User: The target is the ribonuclease VapC, possibly a single domain of it: MIVVNTNVIFEMMREDPDPAVLAWAATAGRLHTTSITLAEVEYGIARLPAGRRRDLLAATAAEVFGDFQDVILPFETRAARRYGTIVADSEASGHPIAMADAQIAAVCAAREAILATRNTSDFTGTGIELVNPWQAPPR
The starting design is an 81-residue minibinder: SPAEEIAANLLFIFRPQRDPELMLEVLEDLAERLGFTEEEFEEIRRALEEAAEEGDPFEAFAEGFGSEPFLEILREALRRR

Predicted structure:
Amino acid sequence: MIVVNTNVIFEMMREDPDPAVLAWAATAGRLHTTSITLAEVEYGIARLPAGRRRDLLAATAAEVFGDFQDVILPFETRAARRYGTIVADSEASGHPIAMADAQIAAVCAAREAILATRNTSDFTGTGIELVNPWQAPPR
Amino acid sequence: SPAEEIAANLLFIFRPQRDPELMLEVLEDLAERLGFTEEEFEEIRRALEEAAEEGDPFEAFAEGFGSEPFLEILREALRRR
Repeated sequence: MIVVNTNVIFEMMREDPDPAVLAWAATAGRLHTTSITLAEVEYGIARLPAGRRRDLLAATAAEVFGDFQDVILPFETRAARRYGTIVADSEASGHPIAMADAQIAAVCAAREAILATRNTSDFTGTGIELVNPWQAPPR
Repeated sequence: SPAEEIAANLLFIFRPQRDPELMLEVLEDLAERLGFTEEEFEEIRRALEEAAEEGDPFEAFAEGFGSEPFLEILREALRRR
């Protein structure tokens, strides 16, 4: 199970995305994301100045998350039970983790999912399996 | 099937882009990842370019990715791996 995070979703929405990342995503199996990623994308768009760019990004995000409809993983009880240990262990190892990233990591841990992210260093010490699509070898 | 998953993922990836040139670039990278023959890739490229001339390029690519000829190319490439 592959879970894509916010930076992978935004790459799919860019005007000039990396074709290798998109080709990786095509071969990665059934892609999943999280409700936390949805919230982050919605926030990132909502904070933009009103105008054409915001409206276009909002329409694009609606299409992308419409396609994810059945594969948006919730932050639920199993994930919540993993969250505290993830945060505590990350802090103790000198790798503070943002709340949203810890929640995403907790969802991945509960589902035994691989997290696809450009910023694998943000998840160091979480114990989840990571892949960087920008640096992944061909499958 | 794995071929159908790849085709569905391609449609999913390309819907927000709606850029035929990007779609062909991604398919070129995919051809390397999956080991398409030059003939298989040229068949795909020609079919998608012809379909894009008839209407909305994204709608044409969406129909092409779901087509049996495209799925058969994917199945054959996956079988060879």
How does it sit?

Expert: Its first two helices lie against the target. On the first, Asn9 and Gln17 hydrogen-bond to target backbone, Phe12 and Ile13 cover nonpolar side chains, and Arg15 pairs with target Asp67. The second runs along target Pro19 to Thr27. All structures and outcomes here are model predictions, so experiments could show something different.

User: Binder Val26 rests on target Pro19, Leu22 and Ala23, and Arg81 hydrogen-bonds to target Arg139's backbone. Is binding impaired by Val26Met/Arg81Tyr?

Expert: Yes, severely in the prediction, with no reliable pose. Methionine may be too long for valine's niche, though either edit could be responsible.

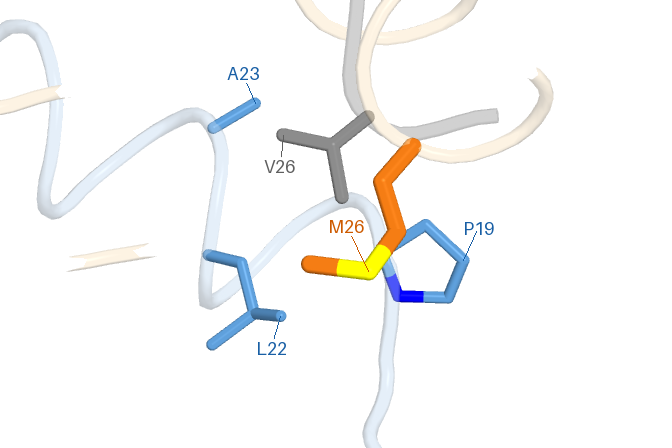
Val26Met, with the mutant overlaid on the earlier pose by target Pro19, Leu22 and Ala23; old side chains are gray, new ones orange and target residues blue. Only one of the repeated predictions is pictured each time, with dashes for its possible hydrogen bonds; some don't hold up in repeat predictions, and the text doesn't count them.

User: Binder Gln17 hydrogen-bonds to the backbone of target Met12 and Arg14; it and binder Leu22 touch target Pro17. How would Gln17Glu/Leu22Asp change engagement?

Expert: It weakens predicted engagement. Glu17 merely grazes target Glu15, and Asp22 sits near target Asp16. Glutamate cannot donate glutamine's hydrogen bonds, and this acidic loop probably repels added acids.

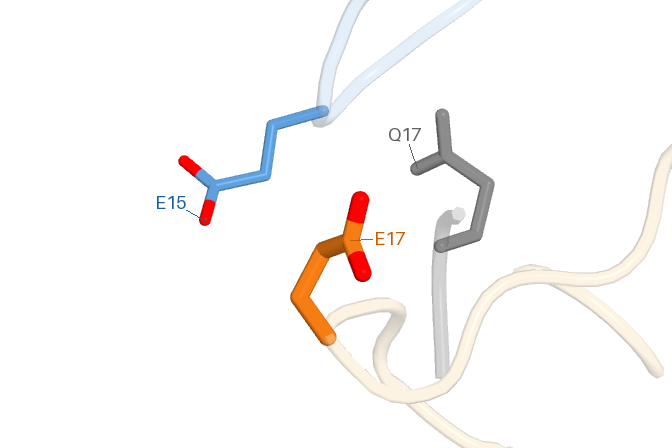
Gln17Glu near target Glu15, with the old binder overlaid on the new pose.

User: Binder Arg33 bonds to target Ala20's backbone and lies against Ala23, Trp24 and Pro138. Would binding be better or worse after Arg33Tyr?

Expert: Worse, by prediction. Tyr33 touches target Pro137 and Pro138 but gives up the other contacts. A rigid ring seems unable to bridge the target's helix and tail as arginine does.

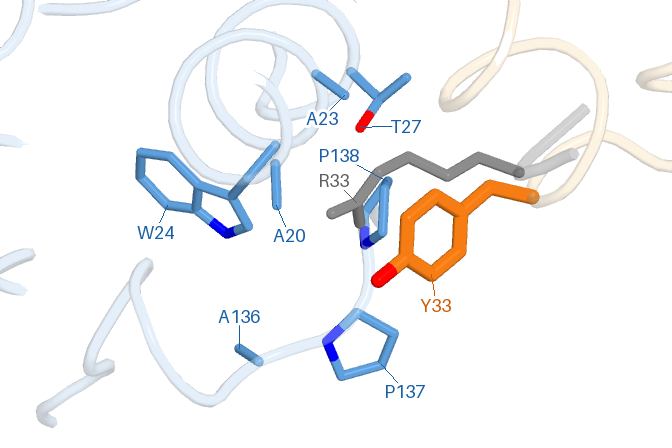
Arg33Tyr among target Ala20, Ala23, Trp24, Pro137 and Pro138.

User: Binder Leu10 touches target Ala26, while Arg15 meets target Glu63 and Asp67. Classify Leu10Lys/Arg15Glu as affinity-enhancing, affinity-reducing or neutral.

Expert: Strongly affinity-reducing in the model, which finds no dependable pose. Glutamate would face acids and lysine would put charge on a nonpolar contact; either could hurt.

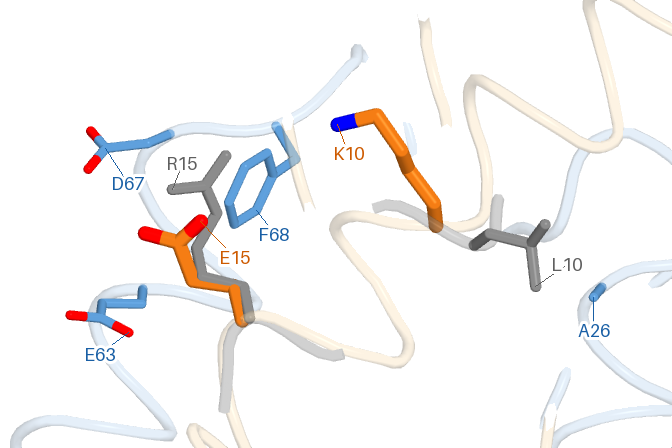
Leu10Lys/Arg15Glu with target Ala26, Glu63, Asp67 and Phe68.

User: Binder Asp29 contacts target Ala20 and Ala23, and Leu34 contacts target Thr27. Is the binder improved by Asp29Asn/Leu34Ile?

Expert: It appears so in the prediction, and this mutant becomes the running best. Asn29 lies on target Pro19 and Ala20, Ile34 keeps Thr27, and binder Arg33 shifts its backbone bonding from target Ala20 to the tail. Removing charge from a nonpolar patch may help, though neither edit is isolated.

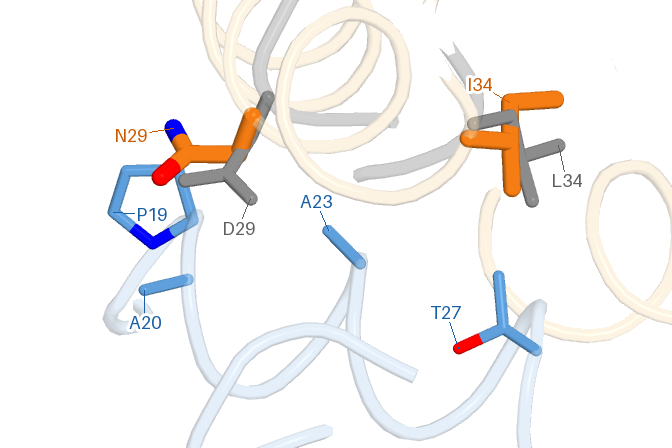
Asp29Asn/Leu34Ile beside target Pro19, Ala20, Ala23 and Thr27.

User: Binder Leu10 touches target Ala26, and Arg33 now bonds to the backbone of target Ala136 and Pro137. Is binding impaired by Leu10Tyr/Arg33Phe?

Expert: Yes, predicted binding falls sharply, without a credible pose. Phenylalanine cannot make those bonds, and tyrosine may crowd target Ala26.

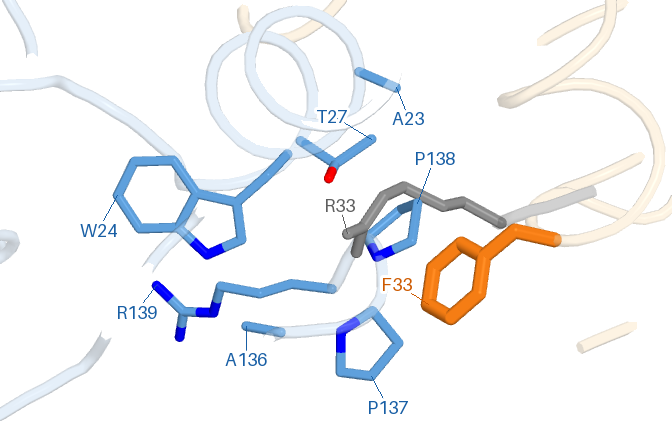
Arg33Phe near target Trp24, Ala136, Pro137 and Pro138.

User: Binder Asn9 bonds to the backbone of target Ala26 and Gly29; binder Leu22 touches target Pro17 and Leu22. How would Asn9Thr/Leu22Phe change engagement?

Expert: It greatly weakens modelled engagement, leaving the pose uncertain. Threonine may be too short to reach the backbone, or phenylalanine too bulky.

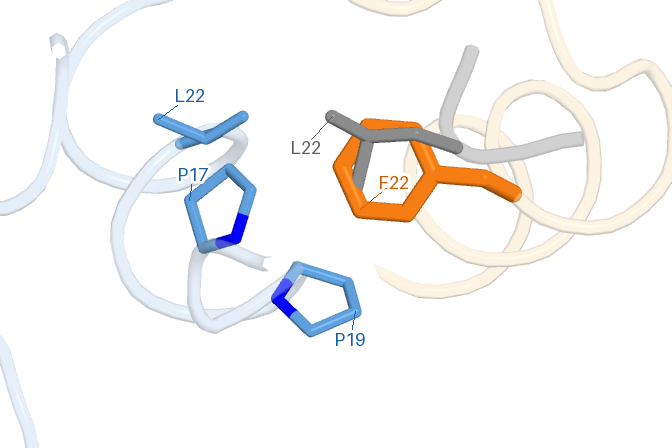
Leu22Phe beside target Pro17, Pro19 and Leu22.

User: Binder Ile13 covers target Leu22, Ala25 and Ala26, and Glu25 touches target Pro19. Better or worse after Ile13Val/Glu25Gln?

Expert: Neither; predicted binding is similar, so the running best stands. Val13 retains only target Leu22 and Gln25 keeps Pro19, suggesting that position 13's alanine contacts are dispensable.

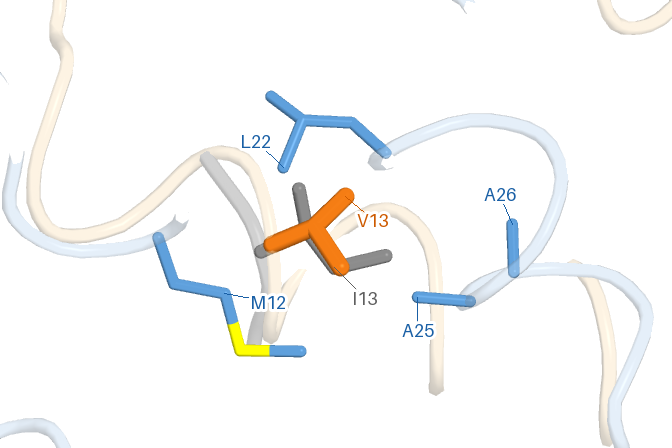
Ile13Val with target Met12, Leu22, Ala25 and Ala26.

User: Binder Ile6 skims target Ala26, and Val26 sits on target Pro19, Leu22 and Ala23. How would you classify Ile6Leu/Val26Ile?

Expert: Strongly affinity-reducing, as computed. Yet Leu6 packs against target Ala26 and Thr27, and Ile26 keeps valine's partners. Binder Leu22 loses target Leu22, but the contacts hardly explain so large a drop.

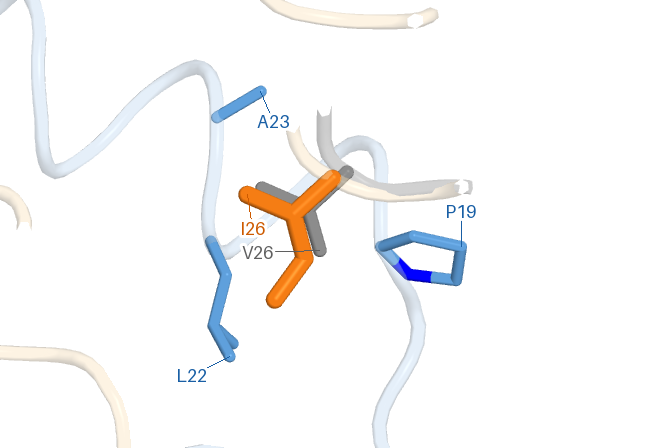
Val26Ile against target Pro19, Leu22 and Ala23.

User: Binder Ile13 covers target Leu22, Ala25 and Ala26, and Pro16 touches target Val64. Is the binder improved by Ile13Gln/Pro16Glu?

Expert: It appears not; the prediction hardly changes and neither edit is kept. Gln13 touches target Leu22 and bonds to its backbone, perhaps offsetting Glu16's placement near acidic target Glu63 and Asp67.

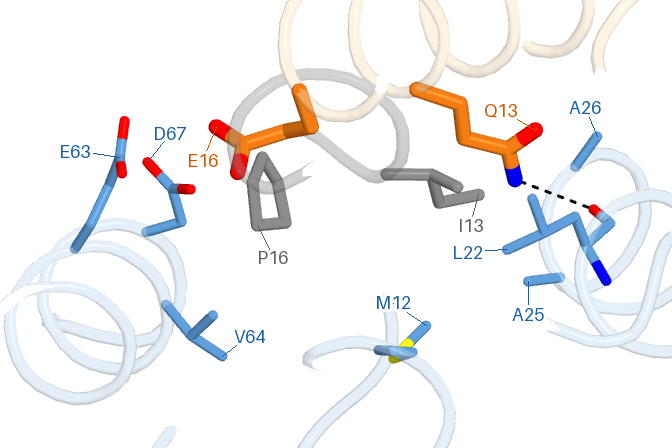
Ile13Gln/Pro16Glu with target Leu22, Ala26, Glu63, Val64 and Asp67.

User: Binder Phe12 contacts target Met12, Val64, Asp67 and Phe68, while Glu25 touches target Pro19. Is binding impaired by Phe12Asn/Glu25Arg?

Expert: Not at all; predicted binding is enhanced, making this mutant the running best. Asn12 touches only target Asp67, while Arg25 keeps Pro19 and forms a salt bridge with target Asp16. The charge reversal plausibly suits that acidic loop, though the edits share the credit.

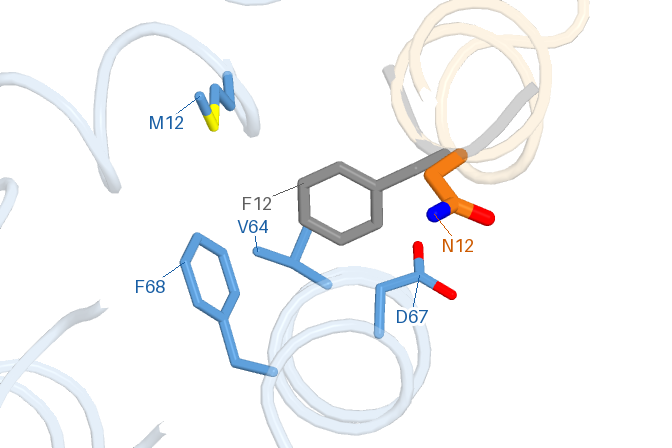
Phe12Asn beside target Met12, Val64, Asp67 and Phe68.

User: Binder Gln17 still bonds to target Met12 and Arg14, and Arg81 lies against the like-charged target Arg139. How would Gln17Phe/Arg81Gly change engagement?

Expert: It weakens engagement in the model. Phe17 rests on target Met12 and Pro17, and Gly81 makes no lasting contact. As with glutamate at 17, the lost backbone bonds are a likely cost.

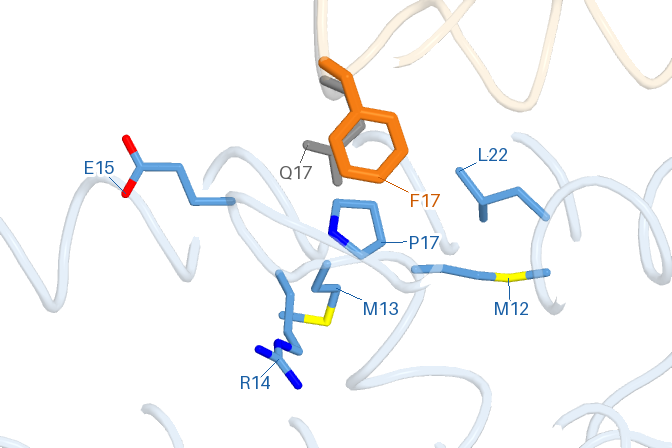
Gln17Phe near target Met12, Arg14 and Pro17.

User: Binder Leu22 touches target Pro17 and Leu22, and Leu30 brushes target Ala23 and Thr27. Better or worse after Leu22Lys/Leu30Ala?

Expert: Much worse, the model predicts. Lys22 trades its packing for a bond to target Glu15's backbone, and Ala30 touches target Ala23. Binder Gln17 loses its bond to target Met12, and Arg25 its salt bridge. Leucine at 22 may hold this region in place.

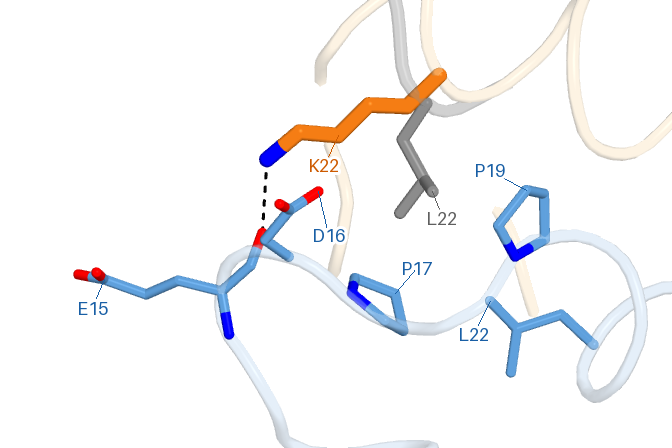
Leu22Lys with target Glu15, Asp16, Pro17 and Leu22.

User: Binder Asn9 bonds to target Ala26 and Gly29, and Arg81 touches target Arg139. Which class is Asn9Ile/Arg81Gln?

Expert: Strongly affinity-reducing by prediction, with no trustworthy pose. Isoleucine's side chain cannot hydrogen-bond, which may matter, although Arg81 changes too.

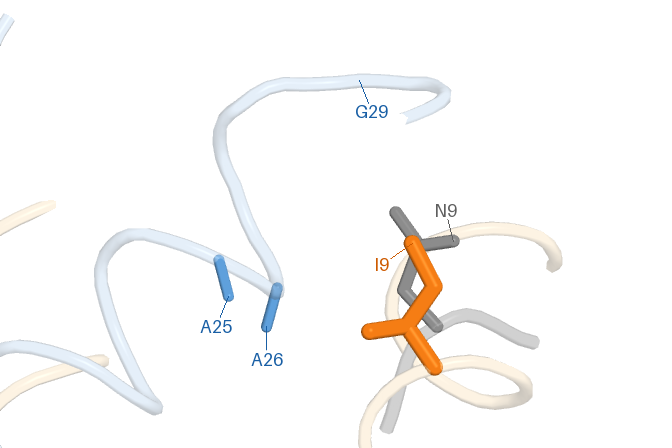
Asn9Ile beside target Ala25, Ala26 and Gly29.

User: Binder Arg15 pairs with target Asp67, and Asn29 lies on target Pro19 and Ala20. Is the binder improved by Arg15Tyr/Asn29Phe?

Expert: It appears not; predicted binding holds level, and the running best stays. Tyr15 only grazes target Glu63, while Phe29 keeps asparagine's partners. Binder Arg18 gains a salt bridge to Glu63, possibly compensating for the lost one.

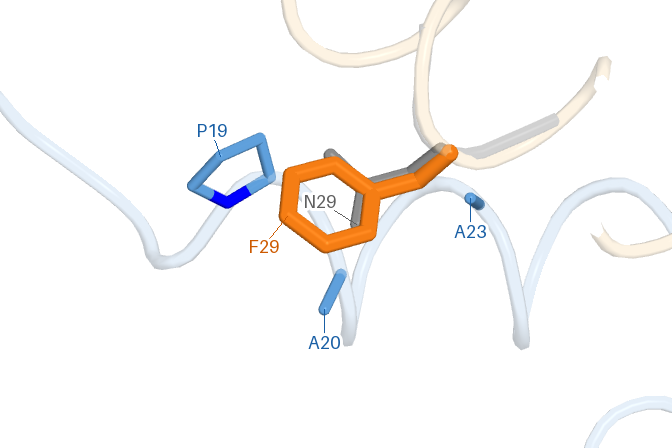
Asn29Phe by target Pro19, Ala20 and Ala23.

User: Binder Pro16 now just skims target Thr60, Glu63 and Val64. Is binding impaired by Pro16Ile?

Expert: No, the prediction improves, and this mutant is the new running best. Ile16 packs against target Val64. The larger nonpolar side chain probably fills the gap, and replacing proline may also steady the helix.

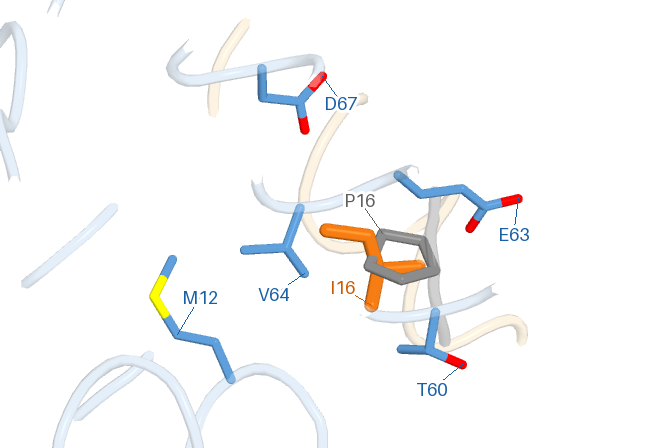
Pro16Ile near target Thr60, Glu63 and Val64.

User: Binder Asn9 bonds to target Ala26's backbone, and Leu10 touches the same residue. How would Asn9Tyr/Leu10Phe change engagement?

Expert: It weakens computed engagement. Tyr9 bonds to target Leu22's backbone instead, Phe10 scarcely reaches target Ala26, and binder Ile13 loses target Leu22 and Ala26. The rings seem to disturb the neighboring packing.

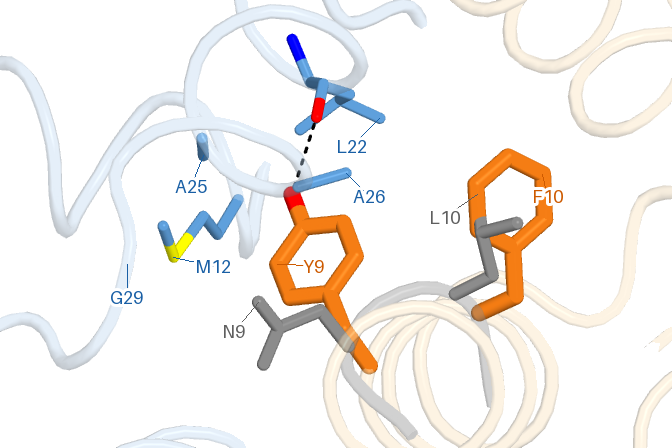
Asn9Tyr/Leu10Phe with target Leu22, Ala25, Ala26 and Gly29.

User: Binder Glu32 has only slight contact with target Pro138. Better or worse after Glu32Lys?

Expert: Neither; binding is expected to be similar, and the edit is not kept. Lys32 is equally peripheral, so its charge probably matters little.

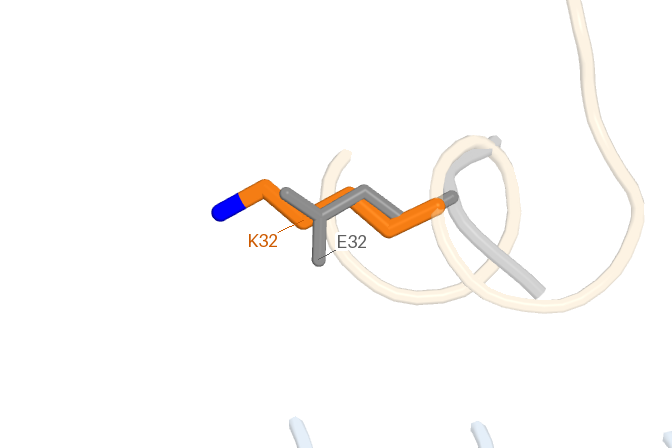
Glu32Lys, with no target residue near enough to draw.

User: Which design is best overall?

Expert: The one carrying Phe12Asn/Pro16Ile/Glu25Arg/Asp29Asn/Leu34Ile. It is predicted to bind far better than the start, with a confidently modelled interface.
Its sequence is: SPAEEIAANLLNIFRIQRDPELMLRVLENLAERIGFTEEEFEEIRRALEEAAEEGDPFEAFAEGFGSEPFLEILREALRRR

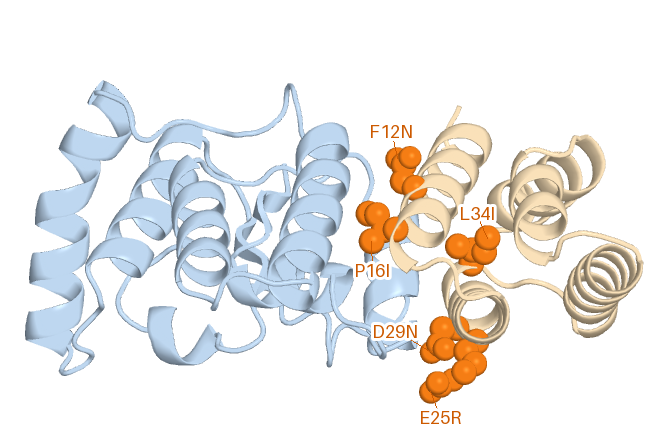
The final complex, with the target pale blue, the binder pale orange and side chains that differ from the start as orange spheres.

User: What does this target want from a binder?

Expert: The predictions favor hydrogen-bond donors that reach exposed target backbone: binder Asn9 at target Ala26, Gln17 at target Met12 and Arg14, and Arg33 at the target's tail. They also favor moderately sized aliphatic side chains: binder Leu10, Leu22 and Val26 along target Pro17 to Ala26, and Ile16 on target Val64.

Arginine at binder 25 and an uncharged residue at 29 appear to suit the area around target Pro19, although Arg25's salt bridge is absent from the final model. Binder positions 13 and 32 look tolerant, 12 needs no ring, and Arg15's salt bridge seems replaceable. Every mutant changing Arg81 fares worse, but each also alters another interface residue.

The predictions argue against rings at binder 9, 10, 17 and 33, larger residues at 26, charge at 22, and acids facing target Glu15 and Asp16. Most of this rests on paired edits; of the edits that move the prediction, only Pro16Ile's gain and Arg33Tyr's loss are isolated.